# Substitutions in a minibinder against a four helix bundle protein

The target was a four helix bundle protein from a Gemmatimonadota bacterium.

Target sequence: MGVQSYRDLTVWNTAVQLTLEVYRITESFPQSERFGLTSQLRRAAVSVASNIAEGHARSTRGEYRHLLSIARGSAIEVEVQLFLAEQIGYVQSSTLVKARGHCTSVSRMITSLKRAL

Starting minibinder sequence: HDGDSPEDLLELLREVVEVEDEFKDLEQLKRAAQSDDPEVREALEALVAAQDDLDVAIARQKPLARLRRLLDRFRRAARRYRRATA

Here is the predicted structure of the unmutated complex.
Amino acid sequence: MGVQSYRDLTVWNTAVQLTLEVYRITESFPQSERFGLTSQLRRAAVSVASNIAEGHARSTRGEYRHLLSIARGSAIEVEVQLFLAEQIGYVQSSTLVKARGHCTSVSRMITSLKRAL
Amino acid sequence: HDGDSPEDLLELLREVVEVEDEFKDLEQLKRAAQSDDPEVREALEALVAAQDDLDVAIARQKPLARLRRLLDRFRRAARRYRRATA
């Protein structure tokens, strides 16, 4: 239960990788989205990893479960906004494969982690 | 990069998002881009340039030391912009 336990979580590391993928994907978005969809996607991705780490640092299981639920909501937001970006034509489906995989993995791992609490 | 940890990267990314959050109002940004005040326009241009440099460096996974320097530039540009539009 040391300071390093959330760093060892597969879910936390996957959320960091999701964030890096979101930065890579949104680099190609039109500049008109700089403070719109690009910003919203990056914020949602960062929120996933941030809430997992914050939840793990909390002193009660109830607080941890709550912050994990927020993290899962943020992962769903990333997934929805990547879908919208694809529908608008900013990005091709093939470019989203890794990010979508990370979203799915994070959501499943959060659900599993919450059940173990 | 041996000295770069995922948690330090995450903290940097959180800080970037916090700065970006200050600029969510698209109508304000449009007004700033069309301002008659050259300091407002120059501050916005500096903000956009600093953000672009940081975004590219993050996407290319540059070392944390470089990302920190670019974040410092972005923060300074954000402060300049806030002063110019206050």
């Amino acid at each position: 239960m040391g300071v390093q336990s959330y760093r060892d979580l597969t879910v936390w590391n996957t959320a960091v990788q999701l964030t890096l993928e979101v930065y890579r994907i949104t680099e190609s978005f039109p500049q008109s989205e700089r403070f719109g969809l690009t910003s919203q996607l990056r914020r949602a991705a960062v929120s996933v990893a941030s809430n997992i780490a914050e939840g793990h640092a909390r002193s009660t299981r109830g607080e941890y479960r709550h912050l994990l639920s927020i993290a899962r909501g943020s992962a769903i937001e990333v997934e929805v906004q990547l879908f919208l970006a694809e529908q608008i034509g900013y990005v091709q489906s093939s470019t989203l494969v890794k990010a979508r995989g990370h979203c799915t993995s994070v959501s499943r791992m959060i659900t599993s982690l919450k059940r173990a609490l | 990069h041996d000295g770069d940890s995922p948690e330090d990267l995450l903290e940097l990314l959180r800080e970037v998002v916090e700065v970006e959050d200050e600029f969510k109002d698209l109508e304000q940004l449009k007004r700033a881009a069309q301002s008659d005040d050259p300091e407002v326009r120059e501050a916005l241009e500096a903000l956009v340039a600093a953000q672009d440099d940081l975004d590219v460096a993050i996407a290319r996974q540059k070392p944390l030391a470089r990302l920190r320097r670019l974040l410092d530039r972005f923060r300074r540009a954000a402060r300049r912009y806030r002063r110019a539009t206050a």

All structures and outcomes below were computed, and none was confirmed by experiment.

Mutant 1. Adding L10R to the binder was predicted to make binding weaker. The substitution replaced a hydrophobic leucine in helix 1 with a long, positively charged side chain. Neither the starting design nor the mutant could be placed reliably on the target, so no contact explained the loss. The starting design remained the parent sequence, the best design so far and the basis for the next mutant.

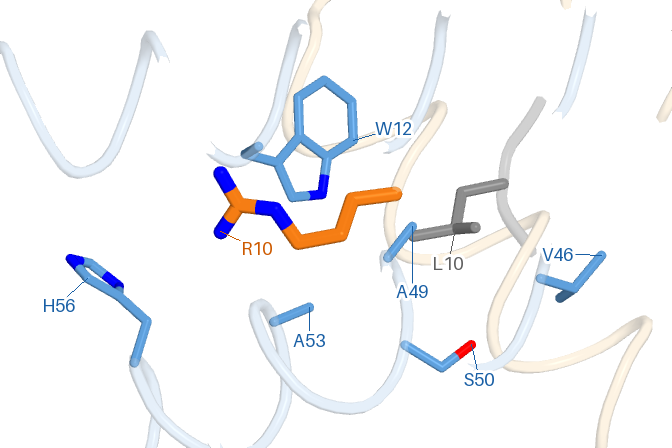
L10R near target residues W12, V46 and A49, with the old side chain in gray, the new one in orange and the target's residues in blue. Dashes in these pictures mark polar contacts in a single prediction; the discussion ignores those that don't recur across predictions.

Mutant 2. L9K probably left the binder holding the target less tightly, according to the prediction. The neighboring leucine in helix 1 also gave way to a positive charge, but the binding arrangement was uncertain with either residue. L9 was retained.

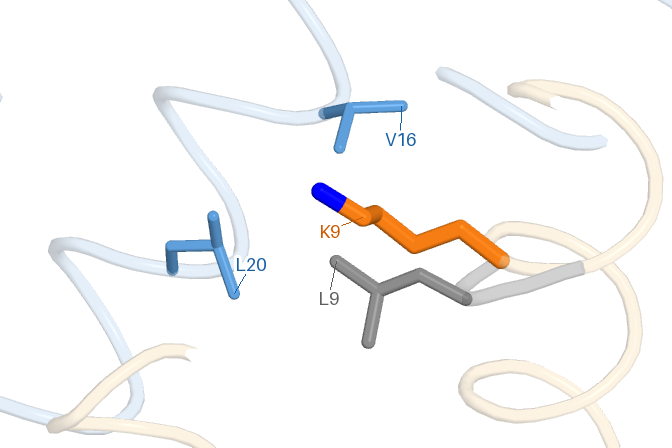
L9K with target residues V16 and L20.

Mutant 3. For V17W, the computed call was worse than the parent sequence. A compact valine in helix 1 became the largest aromatic residue. Tryptophan can bury a broad surface, but here the binder still had no well-defined place on the target, and the substitution was dropped.

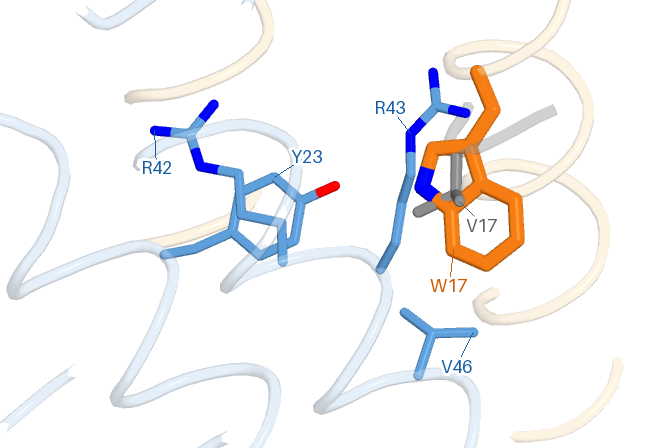
V17W with target residues Y23, R42, R43 and V46.

Mutant 4. With P6W, predicted binding worsened. Proline often suits the beginning of a helix, where this one sat in helix 1, while tryptophan is much bulkier and restrains the backbone less. Neither version gave a trustworthy complex, so the cause stayed open and the proline was kept.

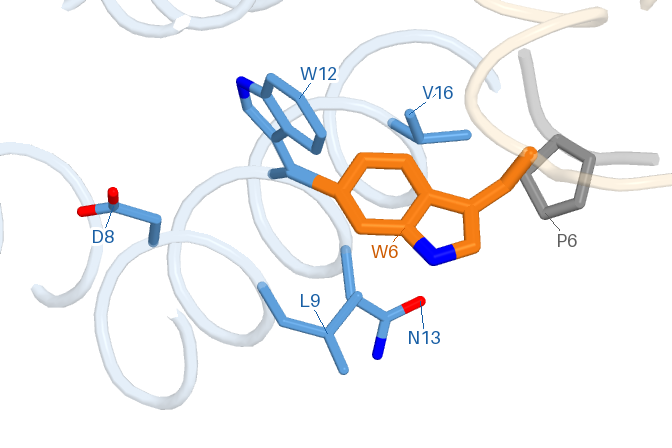
P6W with target residues L9, W12, N13 and V16.

Mutant 5. V17R was evaluated for its effect on binding, and the prediction was unfavorable. Like tryptophan at this helix 1 position, arginine left the binder's placement unresolved. Both are larger than valine, which might suggest a preference for a compact residue, though no contacts supported that inference. V17 stayed.

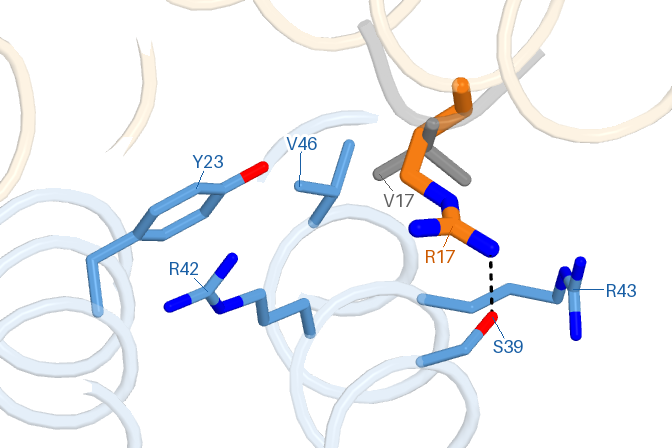
V17R with target residues S39, R42, R43 and V46.

Mutant 6. R14K and I58L together gave what was expected to be a poorer binder than the parent sequence. Both were conservative, preserving a positive charge in helix 1 and a hydrophobic side chain in helix 3. No dependable interface emerged, the effects of the two could not be separated, and neither was kept.

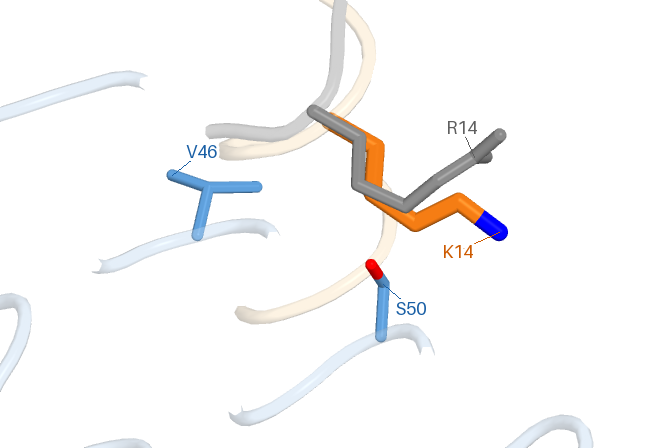
R14K with target residues V46 and S50.

Mutant 7. Adding Q51F and R60Y was predicted to weaken binding. The pair put aromatic rings on helix 3 in place of a polar amide and a positive charge. The binder still found no definite seat on the target, leaving the loss unexplained, and both were discarded.

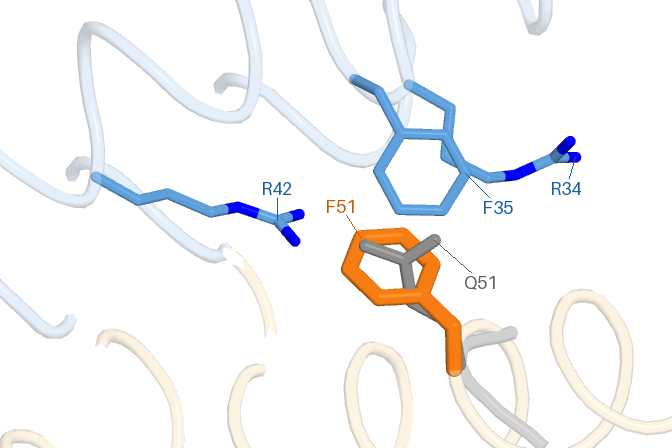
Q51F with target residues R34, F35 and R42.

Mutant 8. In the model, D21E and D55W probably left the binder attached less tightly. One lengthened an acidic side chain in helix 1, and the other exchanged an acid in helix 3 for a bulky ring system. The complex was too uncertain to show which mattered, and the starting design remained the parent sequence.

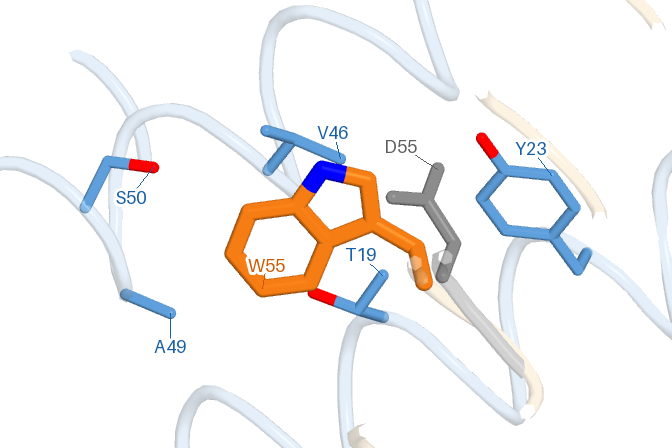
D55W, with the old binder laid onto the new pose, alongside target residues T19, Y23, V46, A49 and S50.

Mutant 9. For V56R, the computed call was better. With valine at this helix 3 position the binder had no reliable placement; with arginine it gained one, in which R56 just grazed target E27. Attraction between the opposite charges may have helped, although so light a contact hardly explained the whole change. This mutant became the parent sequence.

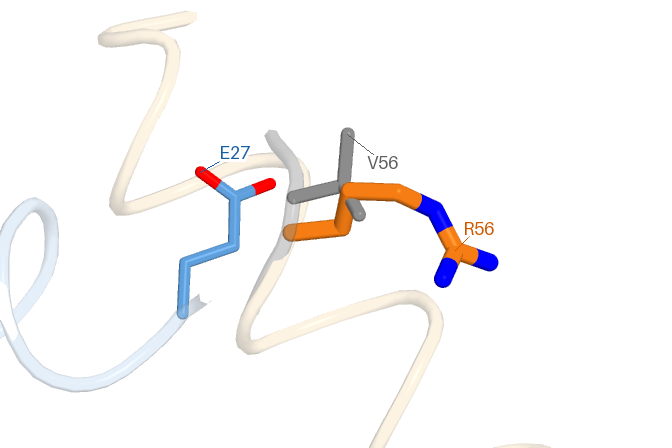
V56R with target residue E27.

Mutant 10. With L9F, modelled binding worsened. L9 in helix 1 had only brushed target L20, yet phenylalanine there made the whole arrangement uncertain again. Since lysine had also fared worse, leucine's shape may have mattered for the binder's own helix packing. L9 was kept.

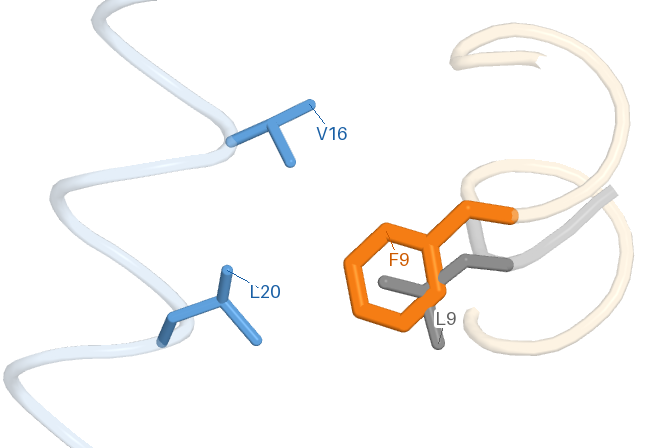
L9F with target residues V16 and L20.

Mutant 11. P6I and E20W were evaluated together, and the predicted effect was neutral. At the start of helix 1, isoleucine lay against target W12 as proline had. Farther along, E20 had lacked a consistent partner, whereas W20 rested against target Y23 and R42. The added contact brought the pair no net advantage, so the parent sequence was unchanged.

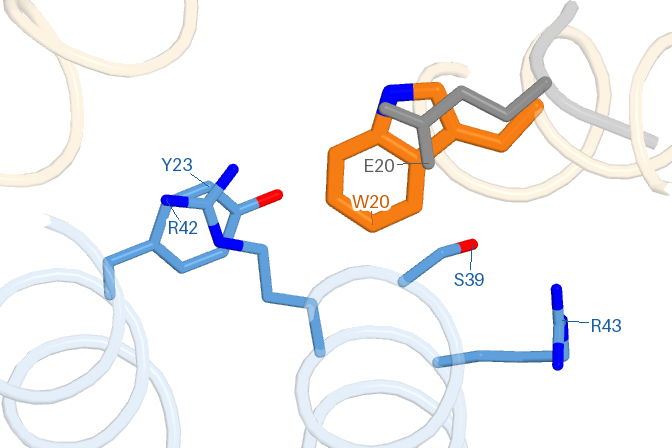
E20W with target residues Y23, S39, R42 and R43.

Mutant 12. I58F gave what was expected to be a far poorer binder than the parent sequence. I58 in helix 3 had nestled against target Y23, and with phenylalanine the binder lost its defined position. The larger, rigid ring probably did not fit the space that the branched isoleucine filled. I58 stayed.

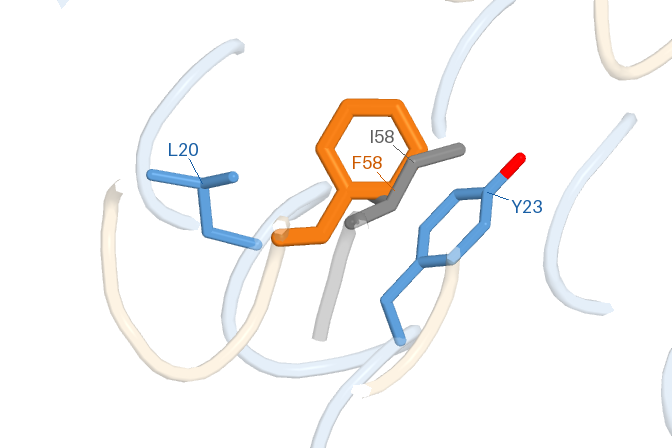
I58F with target residues L20 and Y23.

Mutant 13. Adding V48Y was predicted to make binding tighter. Valine in helix 3 had reached only target R34, while tyrosine touched both R34 and the adjacent loop residue F35. Its broad ring could plausibly lie along the arginine and meet the phenylalanine as well, covering more nonpolar surface. V48Y joined V56R in the parent sequence.

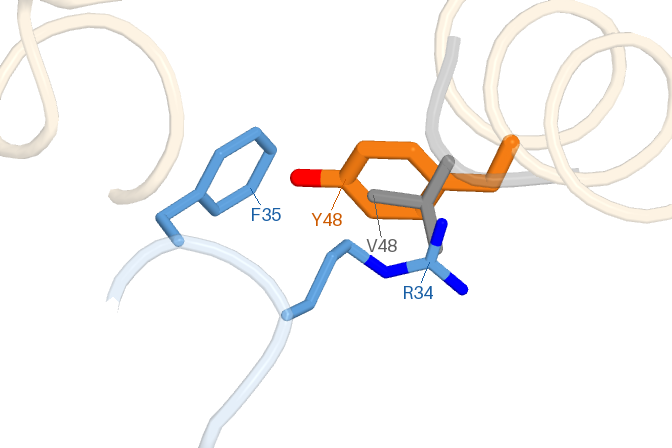
V48Y with target residues R34 and F35.

Mutant 14. A59S probably left the binder holding the target far less tightly, by the model's estimate. A59 in helix 3 had sat against target Y23 and E27, and serine there left no reliable complex. Serine adds only a hydroxyl, but in a snug site that group may have been crowded or buried without a hydrogen bond partner. Alanine was retained.

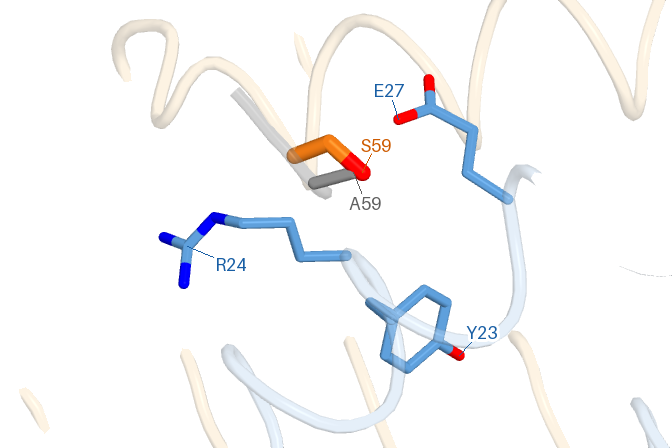
A59S with target residues Y23, R24 and E27.

Mutant 15. For D55S, the computed call was far better. D55 in helix 3 had pressed against target R42 and formed a salt bridge with it, whereas serine made a hydrogen bond to R42 and contacted target Y23. Elsewhere, binder E20 and L47 gained contact with target F35 and binder L26 with target G36, while binder Q51 lost a hydrogen bond to target R34. The smaller side chain may have let the binder settle around the target's loop, a fit apparently worth more than the salt bridge. D55S was carried forward.

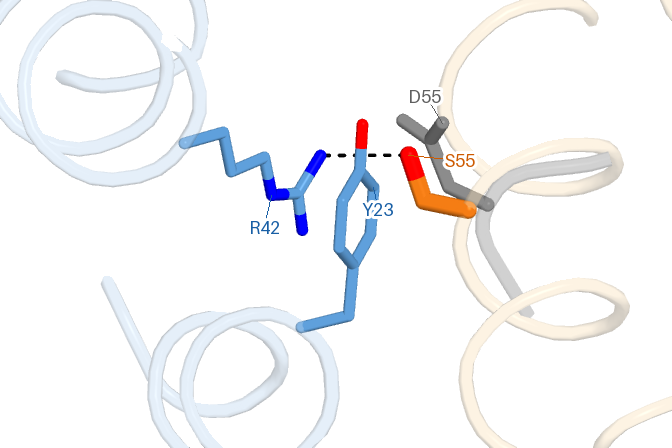
D55S with target residues Y23 and R42.

Mutant 16. With E20Q and Q51H, predicted binding improved. Q20 in helix 1 preserved glutamate's contact with target F35 and its hydrogen bond to target S39. H51 in helix 3 lay against target R34 and F35, as glutamine had. Binder L26, Y48 and S55 lost touch with target G36, Q31 and Y23, respectively, so the contacts did not explain the gain. Removing a charge beside F35 or setting a flat ring against it might have helped, but neither substitution was tested alone. Both entered the parent sequence.

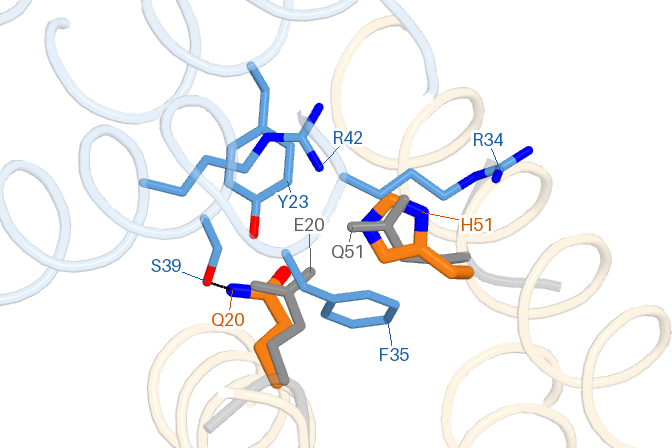
E20Q and Q51H with target residues R34, F35, S39 and R42.

Mutant 17. H51R was evaluated, and the prediction was strongly unfavorable. Histidine's contacts with target R34 and F35 disappeared, and arginine found no lasting partner. The binder shifted, and its R60 lost a salt bridge to target E27. A long, positive side chain was probably hard to accommodate beside the target's own R34, so H51 stayed.

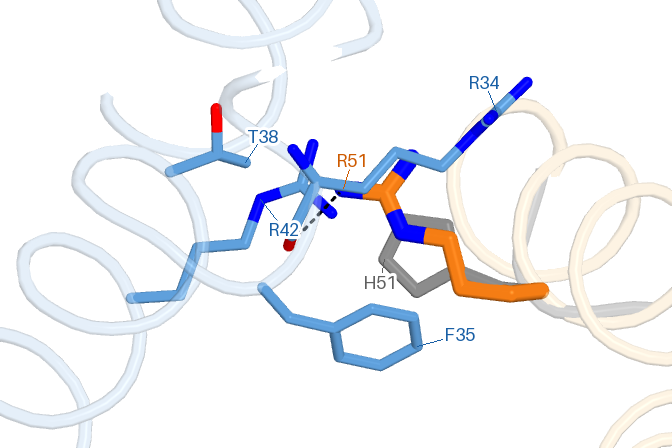
H51R with target residues R34, F35, T38 and R42.

Mutant 18. Q20K gave what was expected to be a much poorer binder than the parent sequence. Lysine still touched target F35 and S39, but it lost glutamine's hydrogen bond to S39 and brought a positive charge close to target R42. Repulsion was a likely cause, since glutamate, glutamine and, in an earlier pair, tryptophan had all been tolerated here. Q20 was kept.

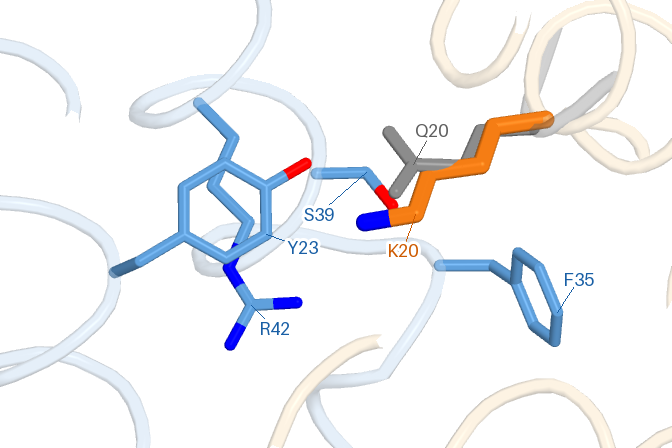
Q20K with target residues F35, S39 and R42.

Mutant 19. Adding L13Y was predicted to make binding weaker. Leucine in helix 1 had leaned on target Y23, whereas tyrosine met target T19 and V46 instead. The longer, more polar side chain seemed unable to reproduce leucine's fit against Y23, and its new contacts apparently did not compensate. L13 was retained.

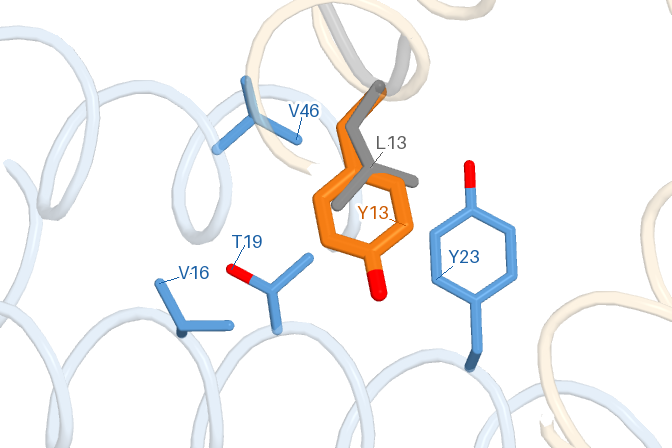
L13Y with target residues T19, Y23 and V46.

The best design overall was mutant 16, which carried E20Q, V48Y, Q51H, D55S and V56R. It was predicted to bind far better than the starting design, and its interface was modelled with confidence.

Final sequence: HDGDSPEDLLELLREVVEVQDEFKDLEQLKRAAQSDDPEVREALEALYAAHDDLSRAIARQKPLARLRRLLDRFRRAARRYRRATA

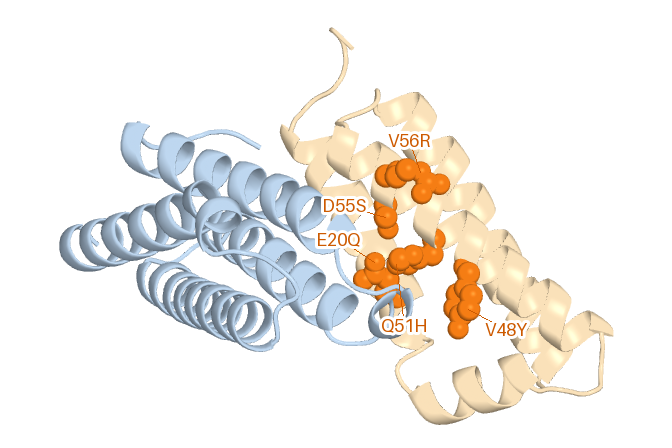
The whole final complex, with the target in pale blue, the binder in pale orange and the side chains that differ from the start as orange spheres.

The predictions favored a binder that surrounded the target's loop residue F35 with hydrophobic and ring-shaped side chains, here F23, L26, L29, L47, Y48, H51 and F74. Nearby, they favored a small polar residue at binder position 55 to hydrogen bond with target R42, and accommodated a neutral glutamine at position 20 that bonded to target S39. Opposite charges completed the fit, with binder D21, D52 and R60 forming salt bridges to target R43, R34 and E27, respectively. Arginine was also preferred to valine at binder position 56, although it was not among the final contacts.

Along the target's helices, the favored side chains were nonpolar and modest in size. Binder L13, I58 and A59 gathered around target Y23, binder P6 and L10 met target W12, and binder V17 lay against target R43 and V46. The predictions argued against aromatic rings at binder positions 13 and 58, a hydroxyl at 59, and lysine or phenylalanine at 9. They also strongly disfavored positive charges at 20 and 51, where the binder faced the target's arginines.